# A minibinder for a DUF1462 family protein

The surface we are covering lies on a DUF1462 family protein from Ignavibacteria. It runs from a proline-containing loop, past a glutamate on a strand and an exposed tyrosine, to short helices that present phenylalanine, methionine and lysines.

Here is the target, which may be one domain of the protein: MQSKIKLQIFGMPIAACDENKTWRAASNMVFRKITDKFGSIVECEYIELYSPESFSHSEVMKLLKENNEKPPYIFINNELVKSNGKLSERVIITEIEKVFLINTKGNT

And here is our starting binder, a helical protein of 74 residues: NEEDEEEKRELLEQLTRLAIRRVRRRRASGSVSSEKAEFAEVFLEGFEKQVKEVPPSKLEQFKEYLRKFLKYFQ

Predicted structure:
């Protein structure tokens, strides 16, 4: 049985809409490339920090409070894999491929 | 109007500060657990910072975020 992989990116709300890029727009660009490569087995979701969708993610709110890890936060299967800095599809693809490898080995 | 939008921002900032004061008061009186109060304070303090910088076109959406959080927190 093949499980879906959940990719979630948590980004700050748009503080200045006059920038040419927002975290949501950057995330959607990455999501398109992830979907092109992996198809529907990877479910992609952008979650705006401080929106109602973020309320159930108490670990993310703790990250904001501690301020050691800065957004955007990238979670794969409910685990933080990357924070702070650019959204790199190459890095995200590598992390997804690690999950496939772990899942395959776990059912030897 | 920009003046109307800045009045909305000021009101939302005031509502956020009142919510923070209420959470702190409930924490001090013991009517909410320290863990729950700390979570609410973290959220509301971060939210307050966002309200100061959010574009005017998003102020109504952020008012809705605050309202939904306060219902969730209760």
């Amino acid at each position: 049985m093949q499980s879906k992989i959940k990719l979630q990116i948590f980004g700050m709300p748009i503080a200045a809409c006059d920038e040419n890029k927002t975290w949501r727009a950057a995330s959607n660009m990455v999501f398109r490339k992830i979907t092109d490569k992996f198809g529907s087995i990877v479910e992609c979701e952008y979650i705006e920090l401080y929106s109602p969708e973020s309320f159930s993610h108490s670990e993310v709110m703790k990250l904001l409070k501690e301020n050691n890890e800065k957004p955007p936060y990238i979670f794969i299967n409910n685990e933080l894999v990357k924070s702070n800095g650019k959204l790199s599809e190459r890095v995200i693809i590598t992390e997804i491929e690690k999950v496939f490898l772990i899942n395959t080995k776990g059912n030897t | 109007n920009e003046e109307d939008e800045e009045e909305k921002r000021e009101l939302l900032e005031q509502l956020t500060r009142l919510a923070i004061r209420r959470v702190r008061r409930r924490r001090a009186s013991g009517s909410v657990s320290s863990e729950k109060a700390e979570f609410a304070e973290v959220f509301l303090e971060g939210f307050e910072k966002q309200v100061k910088e959010v574009p005017p076109s998003k102020l109504e959406q952020f008012k809705e975020y605050l309202r939904k959080f306060l219902k969730y927190f209760q």

The binder meets this surface with helices 2 and 3 and the loop between them. We compare each candidate with the running best, initially this starting design. All the structures are computer predictions, and every outcome is calculated from the modelled interface rather than measured.

## The binder's helices across Y50 and F55

We begin with F39S+F43L+V54Q, which is expected to be a weaker binder. Originally, binder F39 rests on target S58 and M61, and binder F43 on target Y50, F55 and M61, while V54 has no consistent partner. The candidate cannot be placed reliably on the target. Removing both rings plausibly strips away hydrophobic packing, though we cannot single out one mutation.

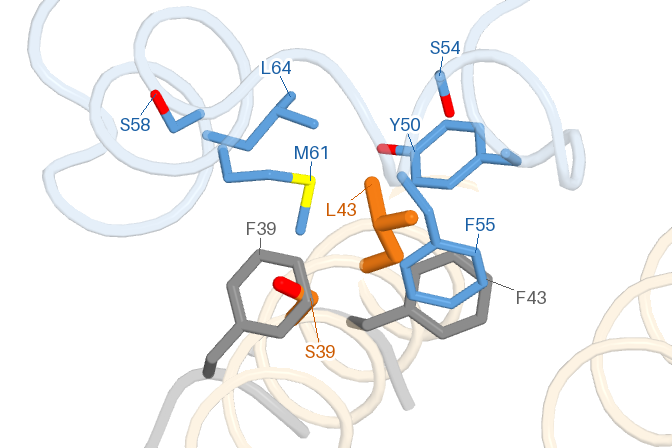
Binder mutations F39S and F43L near target Y50, F55, S58 and M61, with old side chains gray, new ones orange and target residues blue. The close-ups each come from a single predicted structure, whose polar contacts are dashed; the text goes by what most predictions agree on, which may be fewer bonds.

With Y65R, we again expect a weaker binder. This helix 3 tyrosine hydrogen-bonds to target E48 and lies against target Y50, S51 and P52. Arginine could in principle pair with the glutamate, yet no dependable binding mode emerges, which suggests that charge cannot stand in for the ring and its hydroxyl.

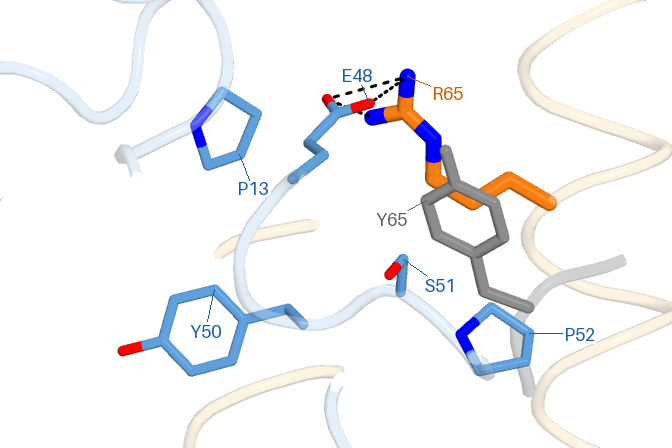
Binder Y65R beside target E48, Y50, S51 and P52.

F39H+G46K+E53S is also predicted to bind more weakly. These helix 2 mutations make position 39 more polar, add bulk where glycine grazes target Y50, and shorten a side chain that just reaches target A15. The placement becomes uncertain, and any of them could be responsible.

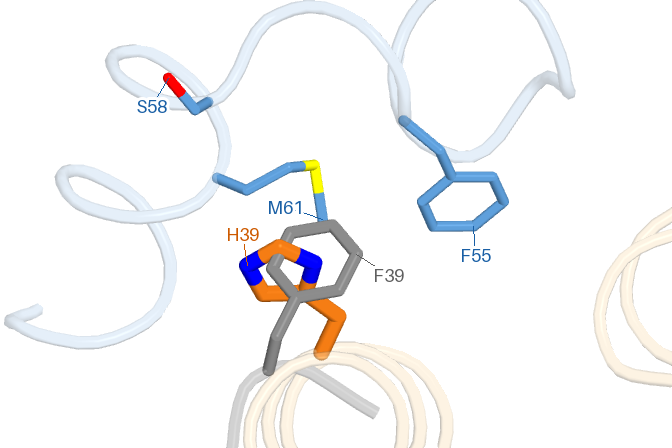
Binder F39H beside target F55, S58 and M61.

## Helix 1 and the edge around E48

Next comes R27Q, and it is expected to be a stronger binder. Neither arginine nor glutamine at this helix 1 position keeps a contact with the target. Elsewhere, binder V54 now settles against target I14. The effect is presumably indirect, and the contacts do not tell us how it arises. This becomes the running best.

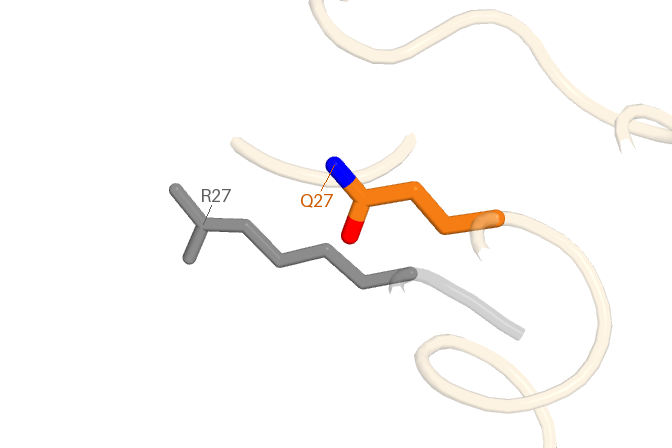
Binder R27Q, with no target residue near enough to draw.

Y65M gives what we expect to be a much weaker binder. The tyrosine's hydrogen bond to target E48 and its packing along E48, Y50, S51 and P52 give way to an unresolved binding mode. Methionine is hydrophobic, but it offers neither a flat face nor a hydroxyl, so hydrophobicity alone seems insufficient.

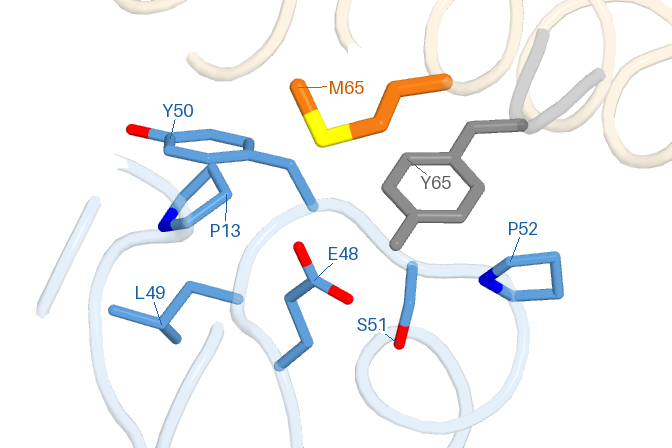
Binder Y65M beside target E48, Y50, S51 and P52.

For F39L+K58R+K68T, the prediction is a stronger binder. Binder position 39 trades target M61 for K65 in this model. On helix 3, K58 had no regular partner, whereas R58 forms a salt bridge with target E48, and T68 keeps the lysine's packing against target P52 and F55. The salt bridge is an attractive explanation, since arginine's broad charged group suits a carboxylate, but no candidate tests it alone. We carry all three mutations forward.

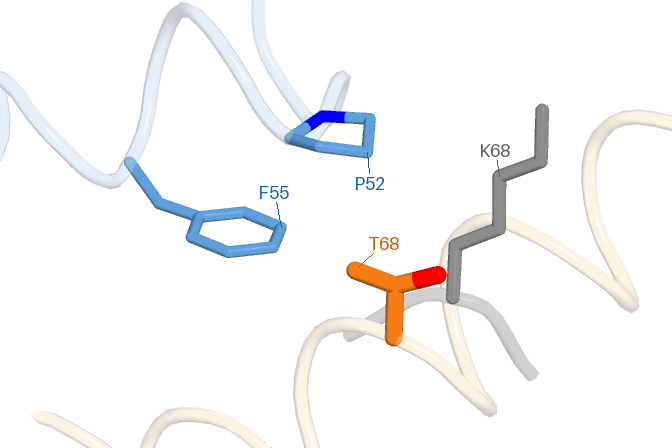
Binder K68T beside target P52 and F55.

## Around the target's P13 and P52

V54F is expected to be a weaker binder. In the binder's loop, phenylalanine touches target I14 just as valine did. Binder V42 picks up target L64, but binder Q50 loses target P13. Perhaps the larger ring disturbs its neighbours without finding anything new to cover.

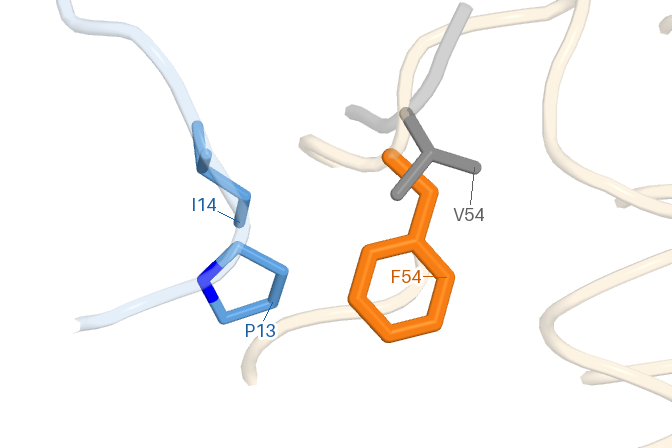
Binder V54F beside target P13 and I14.

Now take Y65I, predicted to be a far weaker binder. Where tyrosine reached target E48 and covered Y50, S51 and P52, isoleucine leaves the complex without a trustworthy arrangement. A short, branched side chain presumably can neither span that stretch nor supply the hydrogen bond.

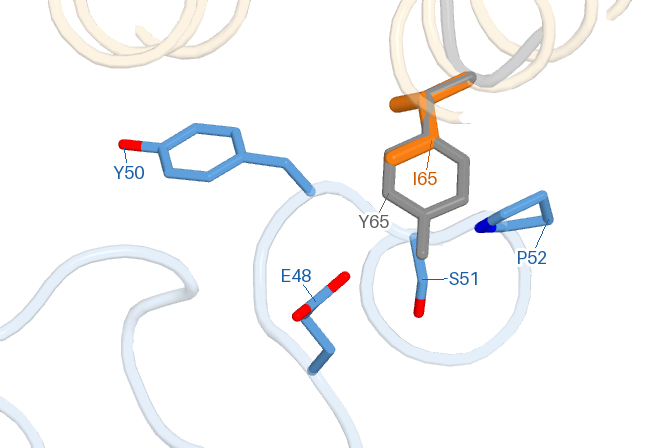
Binder Y65I laid onto the earlier design's pose, beside target E48, Y50, S51 and P52.

From F62I we likewise expect a much weaker binder. Binder F62, on helix 3, packs against target P13, and isoleucine fails to hold that contact. The binder shifts, separating its E38 from target K65 and its E53 from target I14. Aromatic rings sit well against proline, and this one may help fix the binder's position.

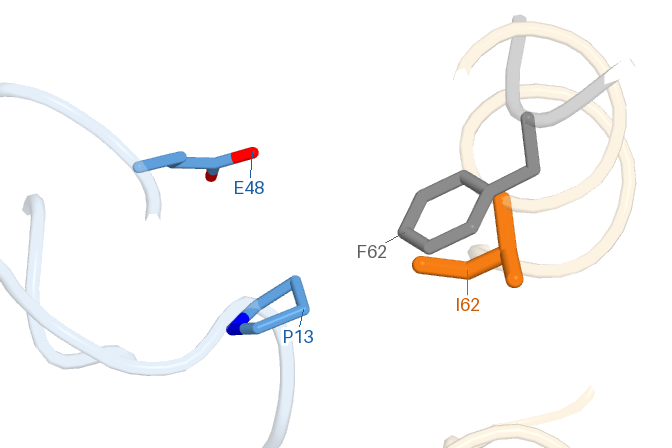
Binder F62I beside target P13 and E48.

## From F55 across to Y50

G46L+V54A+Y72A is expected to be a considerably weaker binder. It enlarges the glycine next to target Y50, trims the valine on target I14 and removes the helix 3 ring on target F55. No convincing complex results. Crowding at position 46 is one possibility, since the candidate with lysine there also lost its placement, but both carried other mutations.

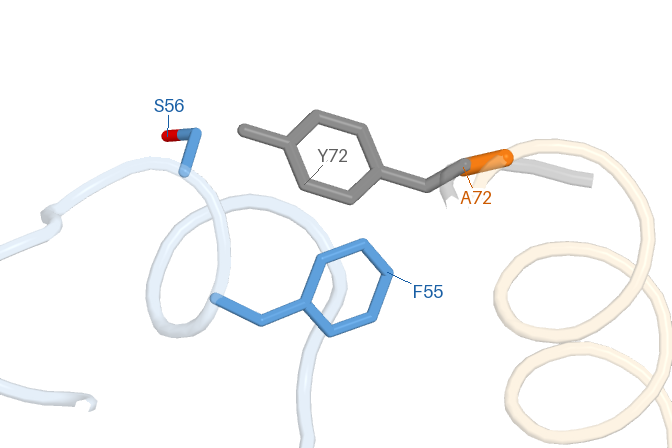
Binder Y72A laid onto the earlier design's pose, beside target F55 and S56.

Y72Q, on its own, is expected to be a much stronger binder. The tyrosine lay against target F55, while glutamine only brushes target P52. Meanwhile binder A40 meets target F55, binder V42 reaches target L64, and binder E35 forms a salt bridge with target K62. Some packing goes: binder E38 on target K65, binder E53 on target I14, and binder Y65 on target Y50. One reading is that dropping the bulky ring lets helix 2 seat better, so its removal need not be what hurt the previous candidate. This is our new running best.

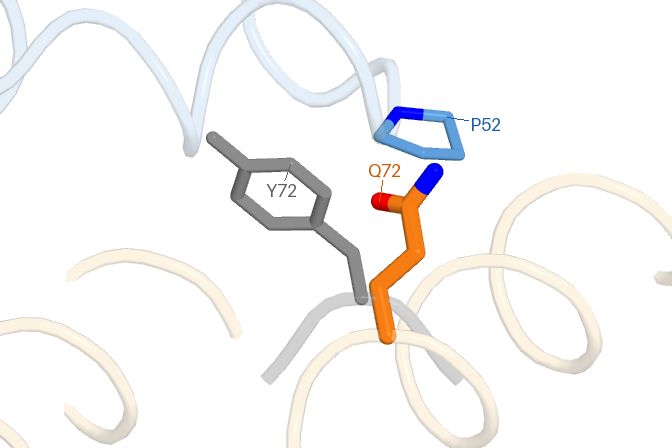
Binder Y72Q near target P52, with the old binder laid onto the new pose.

Q50I leaves predicted binding about the same. The helix 2 glutamine touches target P13 and Y50, and isoleucine adds M12 and I14, as suits a hydrophobic side chain. Binder E53 also regains target I14, but binder F47 loses target Y50 and binder F73 loses target F55. The gains and losses may cancel, and we keep glutamine.

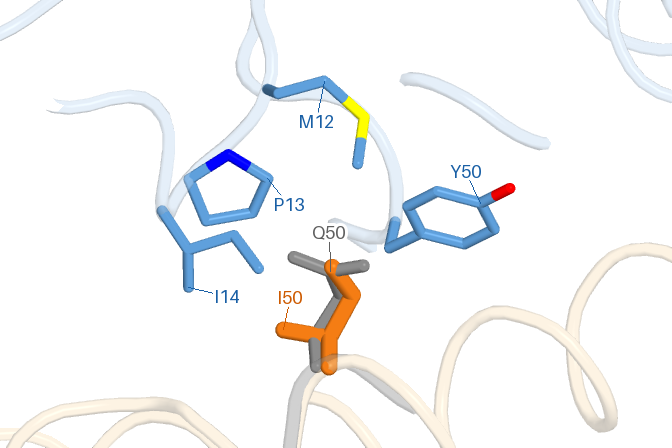
Binder Q50I beside target M12, P13, I14 and Y50.

With F62Y+Y65H+F73Y, we expect a weaker binder. Binder Y62 stays on target P13 and gains a hydrogen bond to target E48. Binder H65 stays on target S51 and P52 but lacks the old bond to E48. Binder Y73 remains on target F55, and binder L39 picks up target K62. The complex holds with rings at these positions, but the relocated hydrogen bond may be a poor substitute, or the added hydroxyls may be costly to bury.

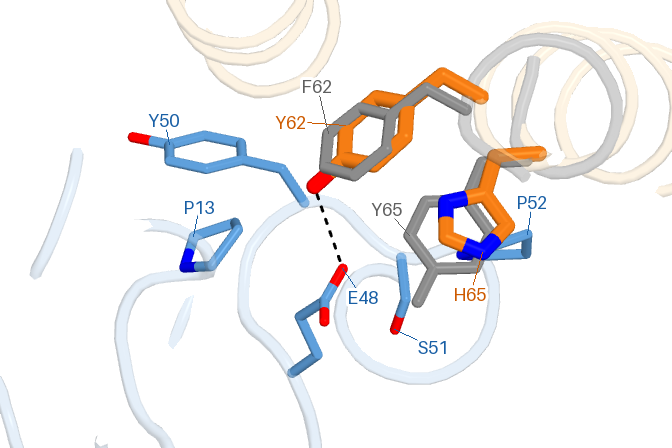
Binder F62Y and Y65H beside target P13, E48, Y50, S51 and P52.

## Helix 2 against F55, M61 and K62

A40V is expected to be neither a stronger nor a weaker binder. Valine touches target F55 as alanine does. Binder E53 regains target I14, while the salt bridge from binder E35 to target K62 disappears. The extra bulk seems tolerated without benefit, so alanine stays.

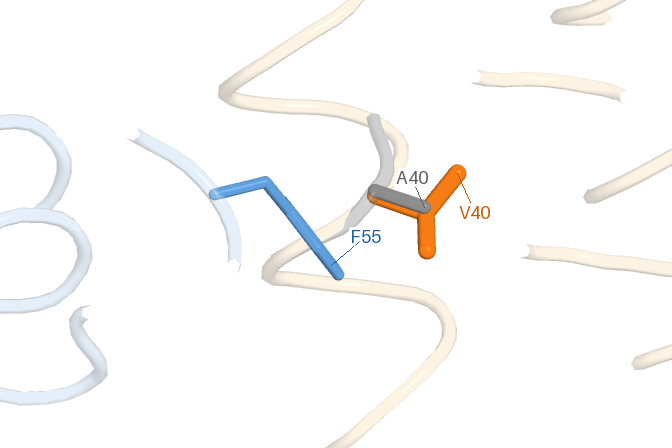
Binder A40V beside target F55.

For E35D, predicted binding is essentially unchanged. The shorter aspartate no longer reaches target K62, which suggests that this salt bridge contributes little, as is common for charge pairs exposed to water. We retain glutamate.

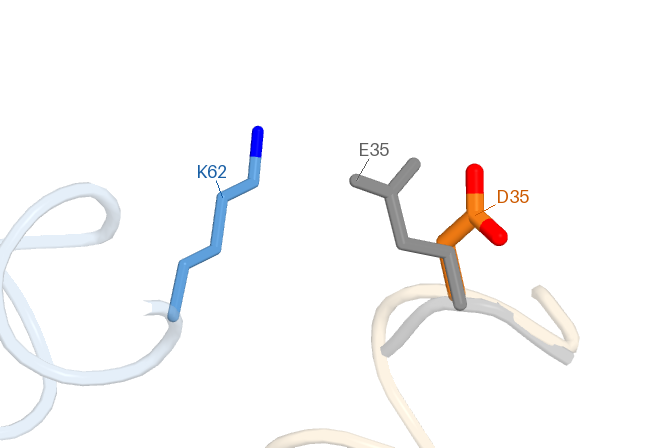
Binder E35D near target K62.

L39M, too, is expected to bind about as well as the running best. Leucine here rests on target M61, whereas the longer methionine extends across F55, M61, K62 and K65. Binder E53 regains target I14, but binder E35 loses its salt bridge and binder F73 leaves target F55. Wider contact brings no net gain, and leucine stays.

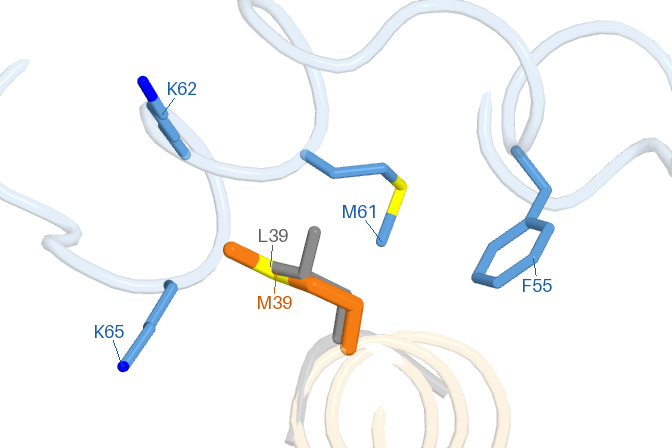
Binder L39M beside target F55, M61, K62 and K65.

## What this surface wants

The best design overall carries R27Q+F39L+K58R+K68T+Y72Q. Its interface is confidently modelled, and it is expected to be a much stronger binder than the start.

Its sequence is: NEEDEEEKRELLEQLTRLAIRRVRRRQASGSVSSEKAELAEVFLEGFEKQVKEVPPSRLEQFKEYLRTFLKQFQ

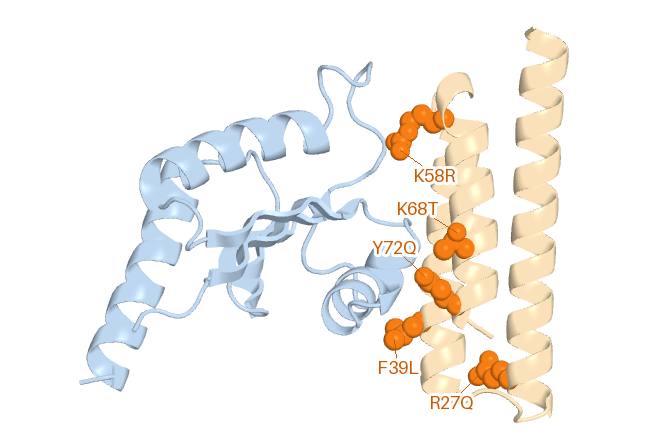
The whole final complex, with the target pale blue, the binder pale orange and side chains that differ from the start as orange spheres.

The predictions favor tyrosine at binder position 65, covering target S51 and P52 while hydrogen-bonding to E48, and phenylalanine at 62 against target P13. These have the clearest support from single mutations. Binder F43, F47, F69 and F73 extend the aromatic packing over target Y50 and F55, and binder V42 covers target M61, L64 and K65, although none of these is tested alone.

Around that core, the models favor leucine or methionine at binder position 39, alanine or valine at 40, and valine at 54 against target I14. Glutamine is preferred at 27, and over tyrosine at 72. Binder R58, paired with target E48, and T68, on target P52, belong to a favorable combination. Binder E35 and E38 pair with the target's lysines, though the E35 bridge appears dispensable.

The predictions argue against giving up the rings at binder positions 62 and 65 or putting phenylalanine at 54, and more tentatively against polar side chains at 39 or large ones at 46. Beyond that, they favor side chains that let both helices sit well, since extra contacts in one place often come with losses in another.